# Mutational analysis of a nanobody against a clostridial FeoA-like protein

The target is the ferrous iron transporter FeoA-like domain-containing protein from Clostridium.

Target sequence: MTIYNMKVGQTGTVRDIIGDPRLAKRLKALGCVKGTQVKIKLVAPLGDPILISFRGFDLAIRKNDAKNIYLNV

Starting nanobody, numbered sequentially rather than by an antibody scheme: QVQLQESGGGLVQPGGSLRLSCAASGSLSSDNYMGWYRQVPGKERELVATINSDGKANFADSARGRFTISRGNAKNTVYLQMNNLKPEDTAVYYCWSLRVYVPVQQTWGQGTQVTVSS

Structure prediction before any mutation:
């Protein structure tokens, strides 16, 4: 299941980030790697960007990038 | 850090049009979303429209079909074209920016007044 398909309040653990090596590198630098617990905190009005929470802080991500982030829910 | 300056507000008759402009100073990255909120005194700010770095626009239901949003050629300016204005569109309009892939940081302009009255 990708972040794109998730609803506000759902949690999951990062399984994989596929299809965009630059996205994977950006998230790794912020501490979001395989095994990181992530919560969908807000979908902005109109669905883009999406706010996620992990490791005690919030991050806005692009809707299209959310399609590349797979979670175990 | 981005700073935002609005212009183009004013007084207009019902059915009229206005074009708001927002100039961003400082460095914008491809990761900045921009848009417009509005606020009626005594109420919370409400989203009007957003535009992402790729030029994709999204609109609140109250704005859909009457307003358009665009970015300038250099992508440092955002425009809100407002057509068929109604008295309920009277508000302070705020330019807004959100950077993705950093800890959440919103930026707001100072606002520009739009008044629609007969």

All structures and binding effects described here are computed predictions rather than measurements.

1. It seems that glycine in place of the binder's Asn58 is inconsequential for predicted binding. In CDR2, the asparagine rests against Leu46 in a target loop, whereas glycine only grazes that residue and the adjacent Pro45. This packing appears to be worth little, and the starting design remains the incumbent, the best design so far.

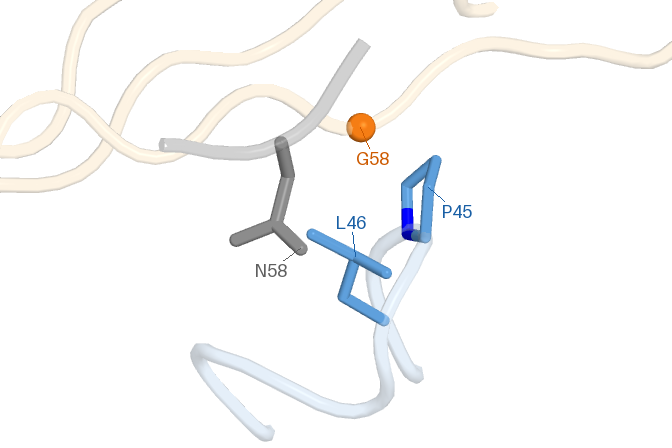
Glycine in place of Asn58 beside target Pro45 and Leu46, with the old side chain gray, the new residue orange and the target's residues blue. Dashes in these pictures mark polar contacts in a single prediction; a bond that most other predictions lack is treated as absent in the text.

2. In predicted binding, the mutant with threonine in place of Asn52, glycine in place of Asn58 and asparagine in place of Val104 is essentially unchanged. In CDR2, Thr52 loses a faint contact with target Asp48, and Gly58 behaves as before. In CDR3, Asn104 gives up valine's packing against target Leu51, Asp58, Leu59 and Ala60, but keeps the backbone pairing with Asp58 and adds a hydrogen bond to that residue's backbone. The polar gain may offset the nonpolar loss. The incumbent stays.

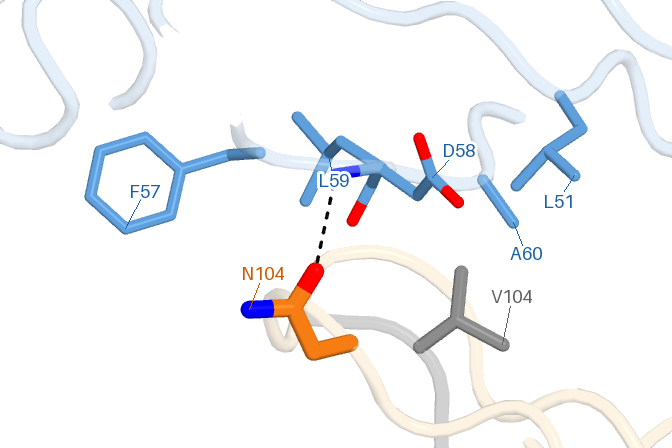
Asparagine in place of Val104, with target Leu51 and Phe57 to Ala60.

3. With glycine in place of Asn58, leucine in place of Pro103 and asparagine in place of Val104, binding to the target is predicted to improve. Proline lies against target Phe57, while the longer leucine also reaches the target's helical Leu30 and strand residue Leu59. Asn104 bonds as in mutant 2 and now leans on target Phe57; Gly58 remains peripheral. Fuller burial of this hydrophobic patch plausibly outweighs a lost salt bridge between binder Asp31 and target Arg26, although leucine is not tested alone. All three mutations are carried forward.

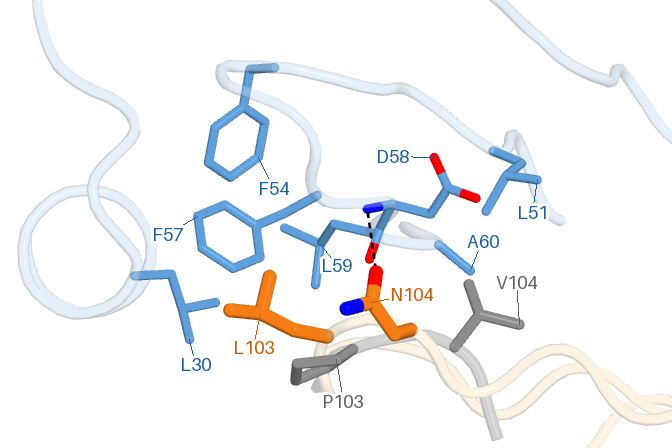
Leucine in place of Pro103 and asparagine in place of Val104, with target residues including Leu30, Phe57, Asp58 and Leu59.

4. As a result of tryptophan in place of Tyr33 and asparagine in place of both Arg99 and Tyr101, predicted affinity falls sharply. In the incumbent, Tyr33 of CDR1 hydrogen-bonds to target Asp48 and covers the adjoining Pro49. In CDR3, Arg99 merely brushes target Ala60, while Tyr101 lies against target Arg26, Ile61 and Arg62 and bonds to Ala60, Arg62 and Asp65. The mutant cannot be placed reliably on the target, so its contacts offer no explanation. It is discarded.

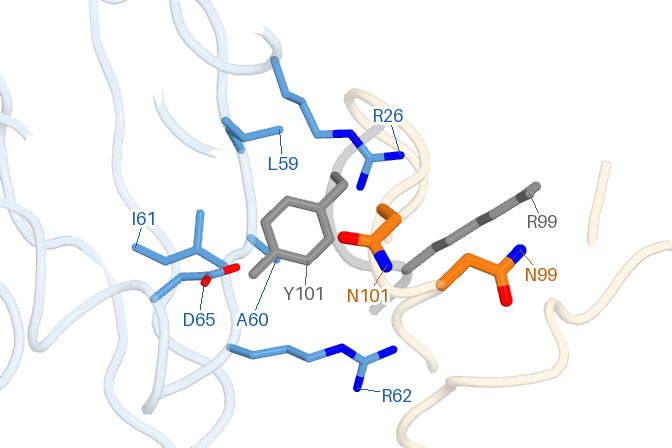
Asparagine in place of Arg99 and Tyr101, laid onto the incumbent's pose beside target Arg26, Ala60, Arg62 and Asp65.

5. Applied to the incumbent, tyrosine in place of Phe59 and isoleucine in place of Leu103 are neutral for modelled binding. Either aromatic residue in CDR2 only skims target Pro45. Isoleucine preserves the contacts with target Leu30, Phe57 and Leu59, suggesting that the patch accepts either branching pattern at this size. Neither mutation is kept.

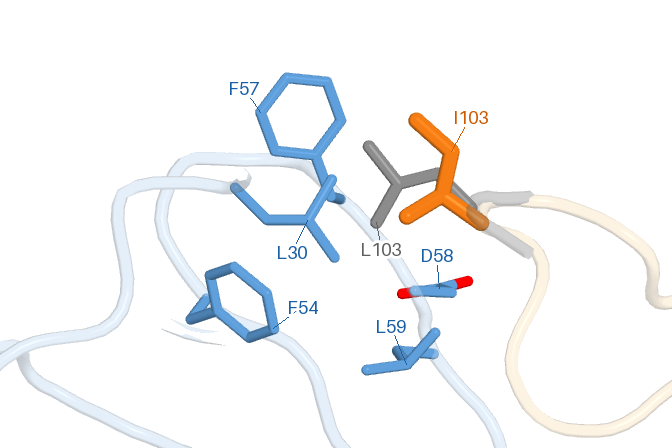
Isoleucine in place of Leu103 among target Leu30, Phe54, Phe57 and Leu59.

6. Tyrosine in place of Asn32, together with valine in place of Leu98, can be called a gain for predicted binding. Position 32 in CDR1 has no persistent target contact before or after. In CDR3, the shorter valine keeps leucine's contact with target Ala60 but no longer reaches target Leu51. The contacts do not explain the improvement. Both mutations enter the incumbent.

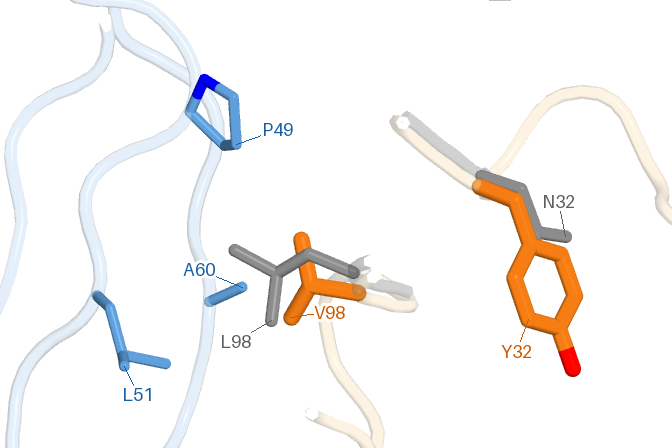
Valine in place of Leu98 and tyrosine in place of Asn32, with target Pro49, Leu51 and Ala60.

7. It seems that phenylalanine in place of Val102, glutamine in place of Leu103 and methionine in place of Asn104 are jointly unfavorable to predicted binding. Position 102 stays marginal. Polar Gln103 withdraws from the hydrophobic patch, only brushing target Leu30 and Asp58, and Met104 loses both the packing against target Phe57 and the hydrogen bonds to target Asp58. Loosening of this stretch of CDR3 is the likely cost, and the incumbent stands.

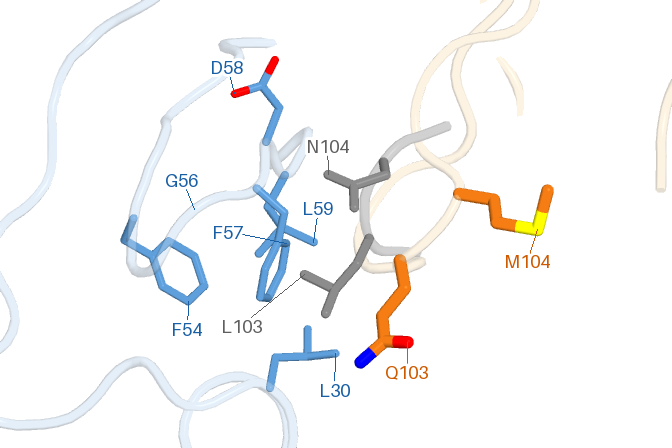
Glutamine in place of Leu103 and methionine in place of Asn104, with target Leu30, Phe57, Asp58 and Leu59.

8. In modelled binding, the mutant with methionine in place of Tyr33, leucine in place of Val102 and isoleucine in place of Leu103 is severely impaired. Met33 touches target Ala44 and Pro49 but cannot reproduce tyrosine's hydrogen bonds to target Asp48 and Arg62. Leu102 remains marginal, and Ile103 here loses target Leu59. Since isoleucine is tolerated in mutant 5, position 33 is the leading suspect, though its effect is not isolated. Nothing is retained.

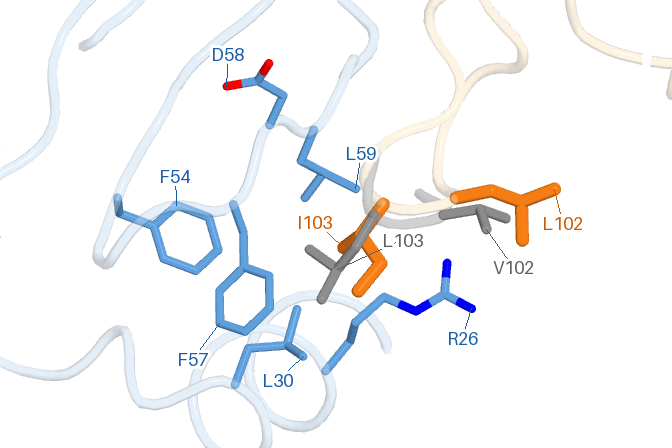
Isoleucine in place of Leu103 and leucine in place of Val102, with target Leu30, Phe57, Asp58 and Leu59.

9. With glycine in place of Ala57 and tryptophan in place of Gly58, binding to the target is predicted to weaken. Gly57 loses a light touch on target Leu46, while tryptophan turns glancing contacts with target Pro45 and Leu46 into real packing. A more flexible CDR2 or an awkwardly bulky ring might be responsible, but the contacts do not settle the matter. The incumbent is kept.

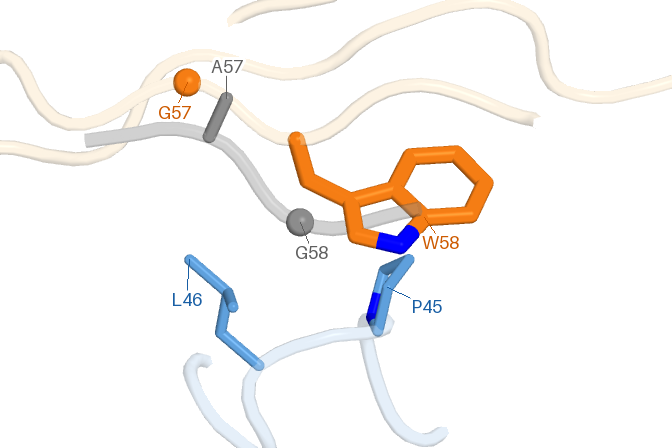
Tryptophan in place of Gly58 and glycine in place of Ala57 beside target Pro45 and Leu46.

10. As a result of glutamate in place of Lys56 and serine in place of Gly58, computed affinity decreases. Lysine in CDR2 lies against target Leu46, presumably through its long aliphatic stem, and glutamate makes no lasting contact. Serine picks up packing with that same leucine, apparently without compensating. Neither mutation is adopted.

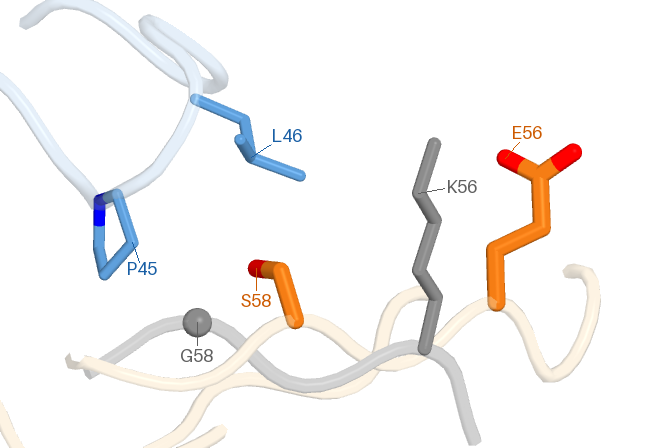
Serine in place of Gly58 and glutamate in place of Lys56 beside target Pro45 and Leu46.

11. Applied to the incumbent, aspartate in place of Ser30, lysine in place of Thr50 and asparagine in place of Val102 strongly disfavor predicted binding. Beforehand, Ser30 in CDR1 grazes target Arg62, Val102 grazes target Asp58 and Leu59, and Thr50 in CDR2 sits against target Pro45. A long, charged lysine may fit poorly beside that proline, but the mutant yields no dependable pose against which to check this. It is set aside.

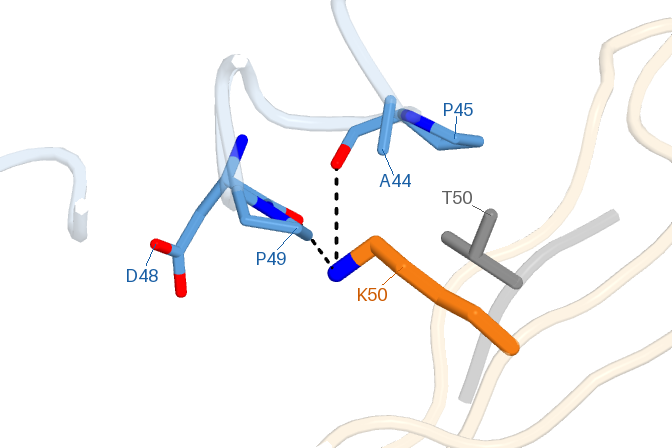
Lysine in place of Thr50, with target Ala44, Pro45, Asp48 and Pro49.

12. Alanine in place of Tyr101 can be called neutral for predicted binding. It removes the packing against target Arg26, Ile61 and Arg62 and the hydrogen bonds to target Arg62 and Asp65, leaving the backbone pairing with target Ala60. The main chain therefore seems to matter more here than the ring, whose polar contacts may do little more than replace those with water. Tyr101 stays in the incumbent.

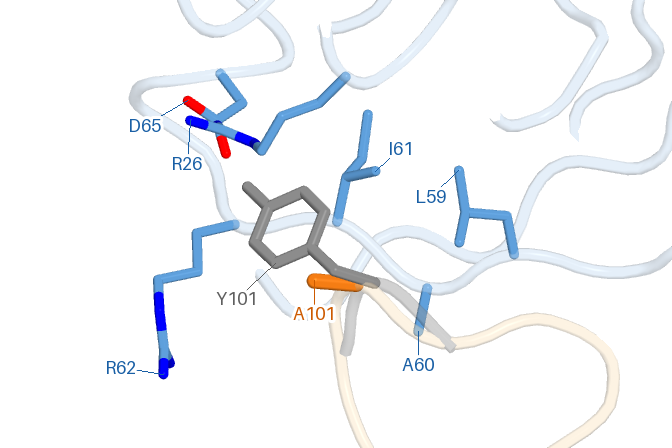
Alanine in place of Tyr101, with target Arg26, Ala60, Ile61, Arg62 and Asp65.

13. It seems that arginine in place of Tyr33, combined with aspartate in place of Gly58, is highly unfavorable to computed binding. Arginine keeps contact with target Pro49 and forms a salt bridge with target Asp48, but it brings positive charge close to target Arg62, formerly a hydrogen-bond partner. The aspartate meets target Pro45 and Leu46 and bonds to the latter's backbone. Repulsion at position 33, or the cost of placing a carboxylate against nonpolar residues, could outweigh these gains. The mutant is dropped.

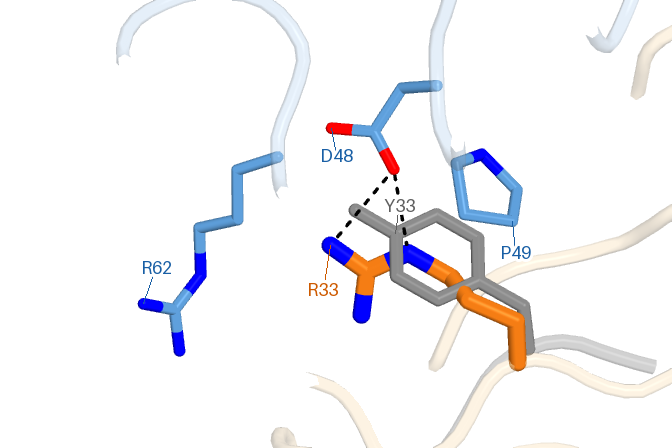
Arginine in place of Tyr33, with target Asp48, Pro49 and Arg62.

14. In predicted binding, the mutant with serine in place of Gly58, methionine in place of Tyr101 and leucine in place of Val102 is about level with the incumbent, which stays. Methionine trades tyrosine's side-chain hydrogen bonds for packing along the target helix at Leu23, Arg26 and Leu27, while the backbone bond to target Ala60 again survives. Leu102 remains marginal, and Ser58 rests on target Leu46. Tolerance of serine here points toward glutamate as the liability in mutant 10, although a new salt bridge from binder Asp54 to target Arg62 could mask a cost.

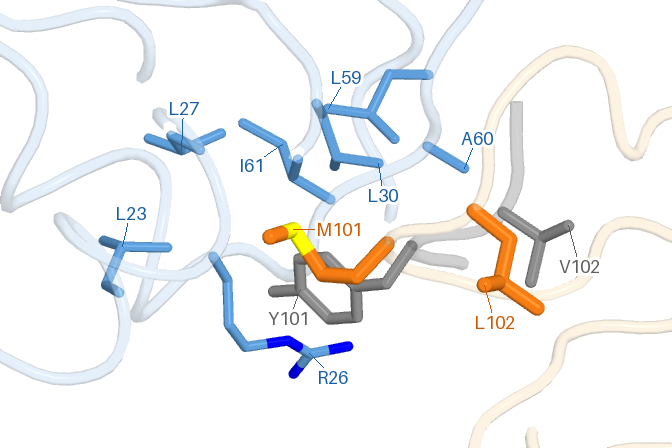
Methionine in place of Tyr101 and leucine in place of Val102, with target Leu23, Arg26, Leu27 and Ala60.

15. With threonine in place of Leu103 and valine in place of Asn104, binding to the target is predicted to be greatly reduced. The smaller threonine retains target Leu30 and Phe57 but loses Leu59. Valine makes no persistent contact, forfeiting target Phe57 and the bonds to target Asp58. Because valine is well engaged beside proline in the starting design, positions 103 and 104 probably depend on one another. The incumbent is unchanged.

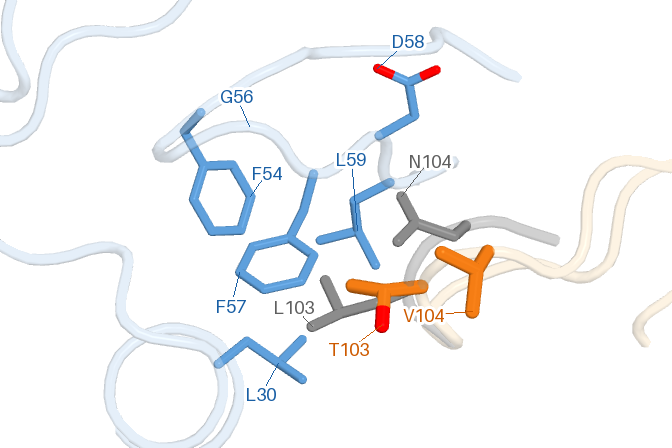
Threonine in place of Leu103 and valine in place of Asn104, with target Leu30, Phe57, Asp58 and Leu59.

16. As a result of phenylalanine in place of Tyr101 and tryptophan in place of Leu103, expected affinity decreases. Lacking the hydroxyl, Phe101 loses the hydrogen bonds to target Arg62 and Asp65 but keeps the backbone bond to target Ala60. Trp103 still covers target Leu30 and Phe57, exchanging Leu59 for Phe54. Given the tolerance of alanine at position 101, an oversized side chain at 103 is the likelier cause. Neither mutation is carried forward.

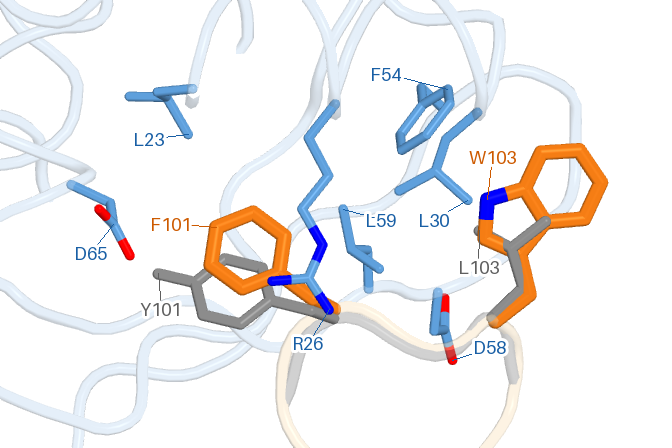
Phenylalanine in place of Tyr101 and tryptophan in place of Leu103, with target Arg26, Leu30, Phe54, Leu59 and Asp65.

17. Applied to the incumbent, aspartate in place of Lys56 disfavors modelled binding. Like glutamate in mutant 10, it loses the contact with target Leu46, and this time the mutation stands alone. The cost could reflect either the shorter side chain or the reversed charge. Lysine is retained.

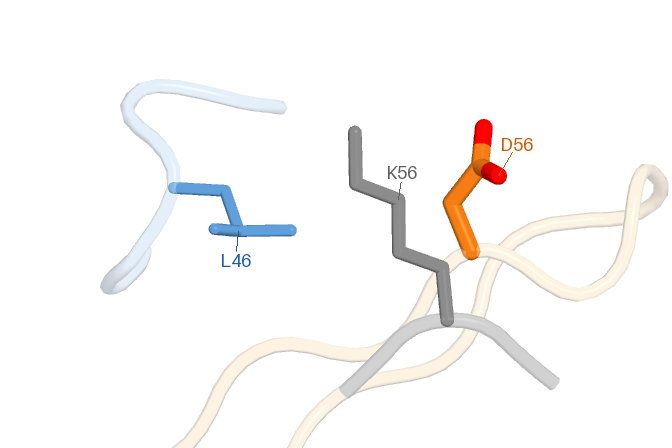
Aspartate in place of Lys56 beside target Leu46.

18. Serine in place of Gln105 can be called a large gain for predicted binding. Neither residue at this CDR3 position holds a steady contact with the target. Elsewhere, binder Gln106 settles against target Leu51 and binder Thr50 leaves target Pro45, but both shifts also occur in the less favorable mutant 17. The contacts thus leave the gain unexplained, and an effect on loop conformation is only a conjecture. The mutation is kept.

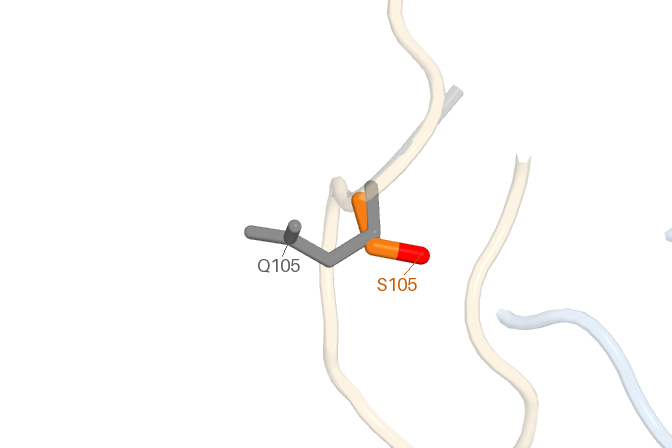
Serine in place of Gln105, with no target residue near enough to be drawn.

Mutant 18 is the best design overall, with a confidently modelled interface and much better predicted binding than the starting nanobody. It carries Tyr32, Gly58, Val98, Leu103, Asn104 and Ser105.

Final sequence: QVQLQESGGGLVQPGGSLRLSCAASGSLSSDYYMGWYRQVPGKERELVATINSDGKAGFADSARGRFTISRGNAKNTVYLQMNNLKPEDTAVYYCWSVRVYVLNSQTWGQGTQVTVSS

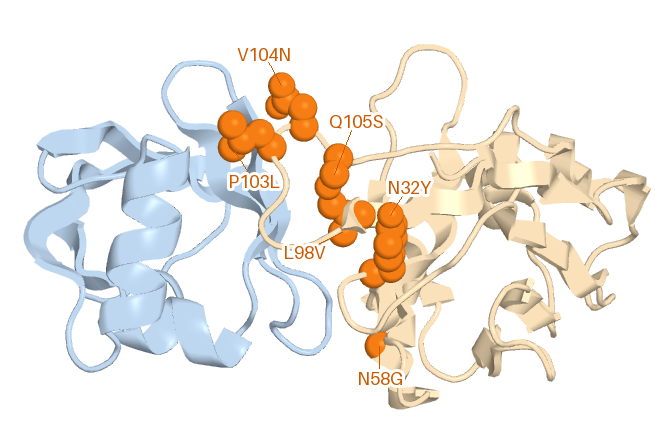
The final complex, with the target pale blue, the binder pale orange and the side chains that differ from the start as orange spheres.

The predictions favor a binder whose CDR3 pairs with the target strand, joining the backbones of positions 101 and 104 to target Ala60 and Asp58. The side chain at 101 can vary considerably. Position 103 is best served by a medium-sized aliphatic residue, leucine or possibly isoleucine, against target Leu30, Phe54, Phe57 and Leu59, with a hydrogen-bonding asparagine beside it at 104. In CDR1, the neutral ring and hydroxyl of Tyr33 appear to suit the oppositely charged target Asp48 and Arg62, although this tyrosine is never replaced alone. Lysine at 56 and serine at 105 are also favored, as is the pair Tyr32 and Val98, while position 58 needs no side chain.

The predictions argue against an acidic residue at binder position 56. On the less direct evidence of combined mutations, they also disfavor replacing Tyr33, placing polar or very bulky residues at 103, and putting tryptophan or aspartate at 58 or lysine at 50, next to the target's nonpolar Pro45 and Leu46.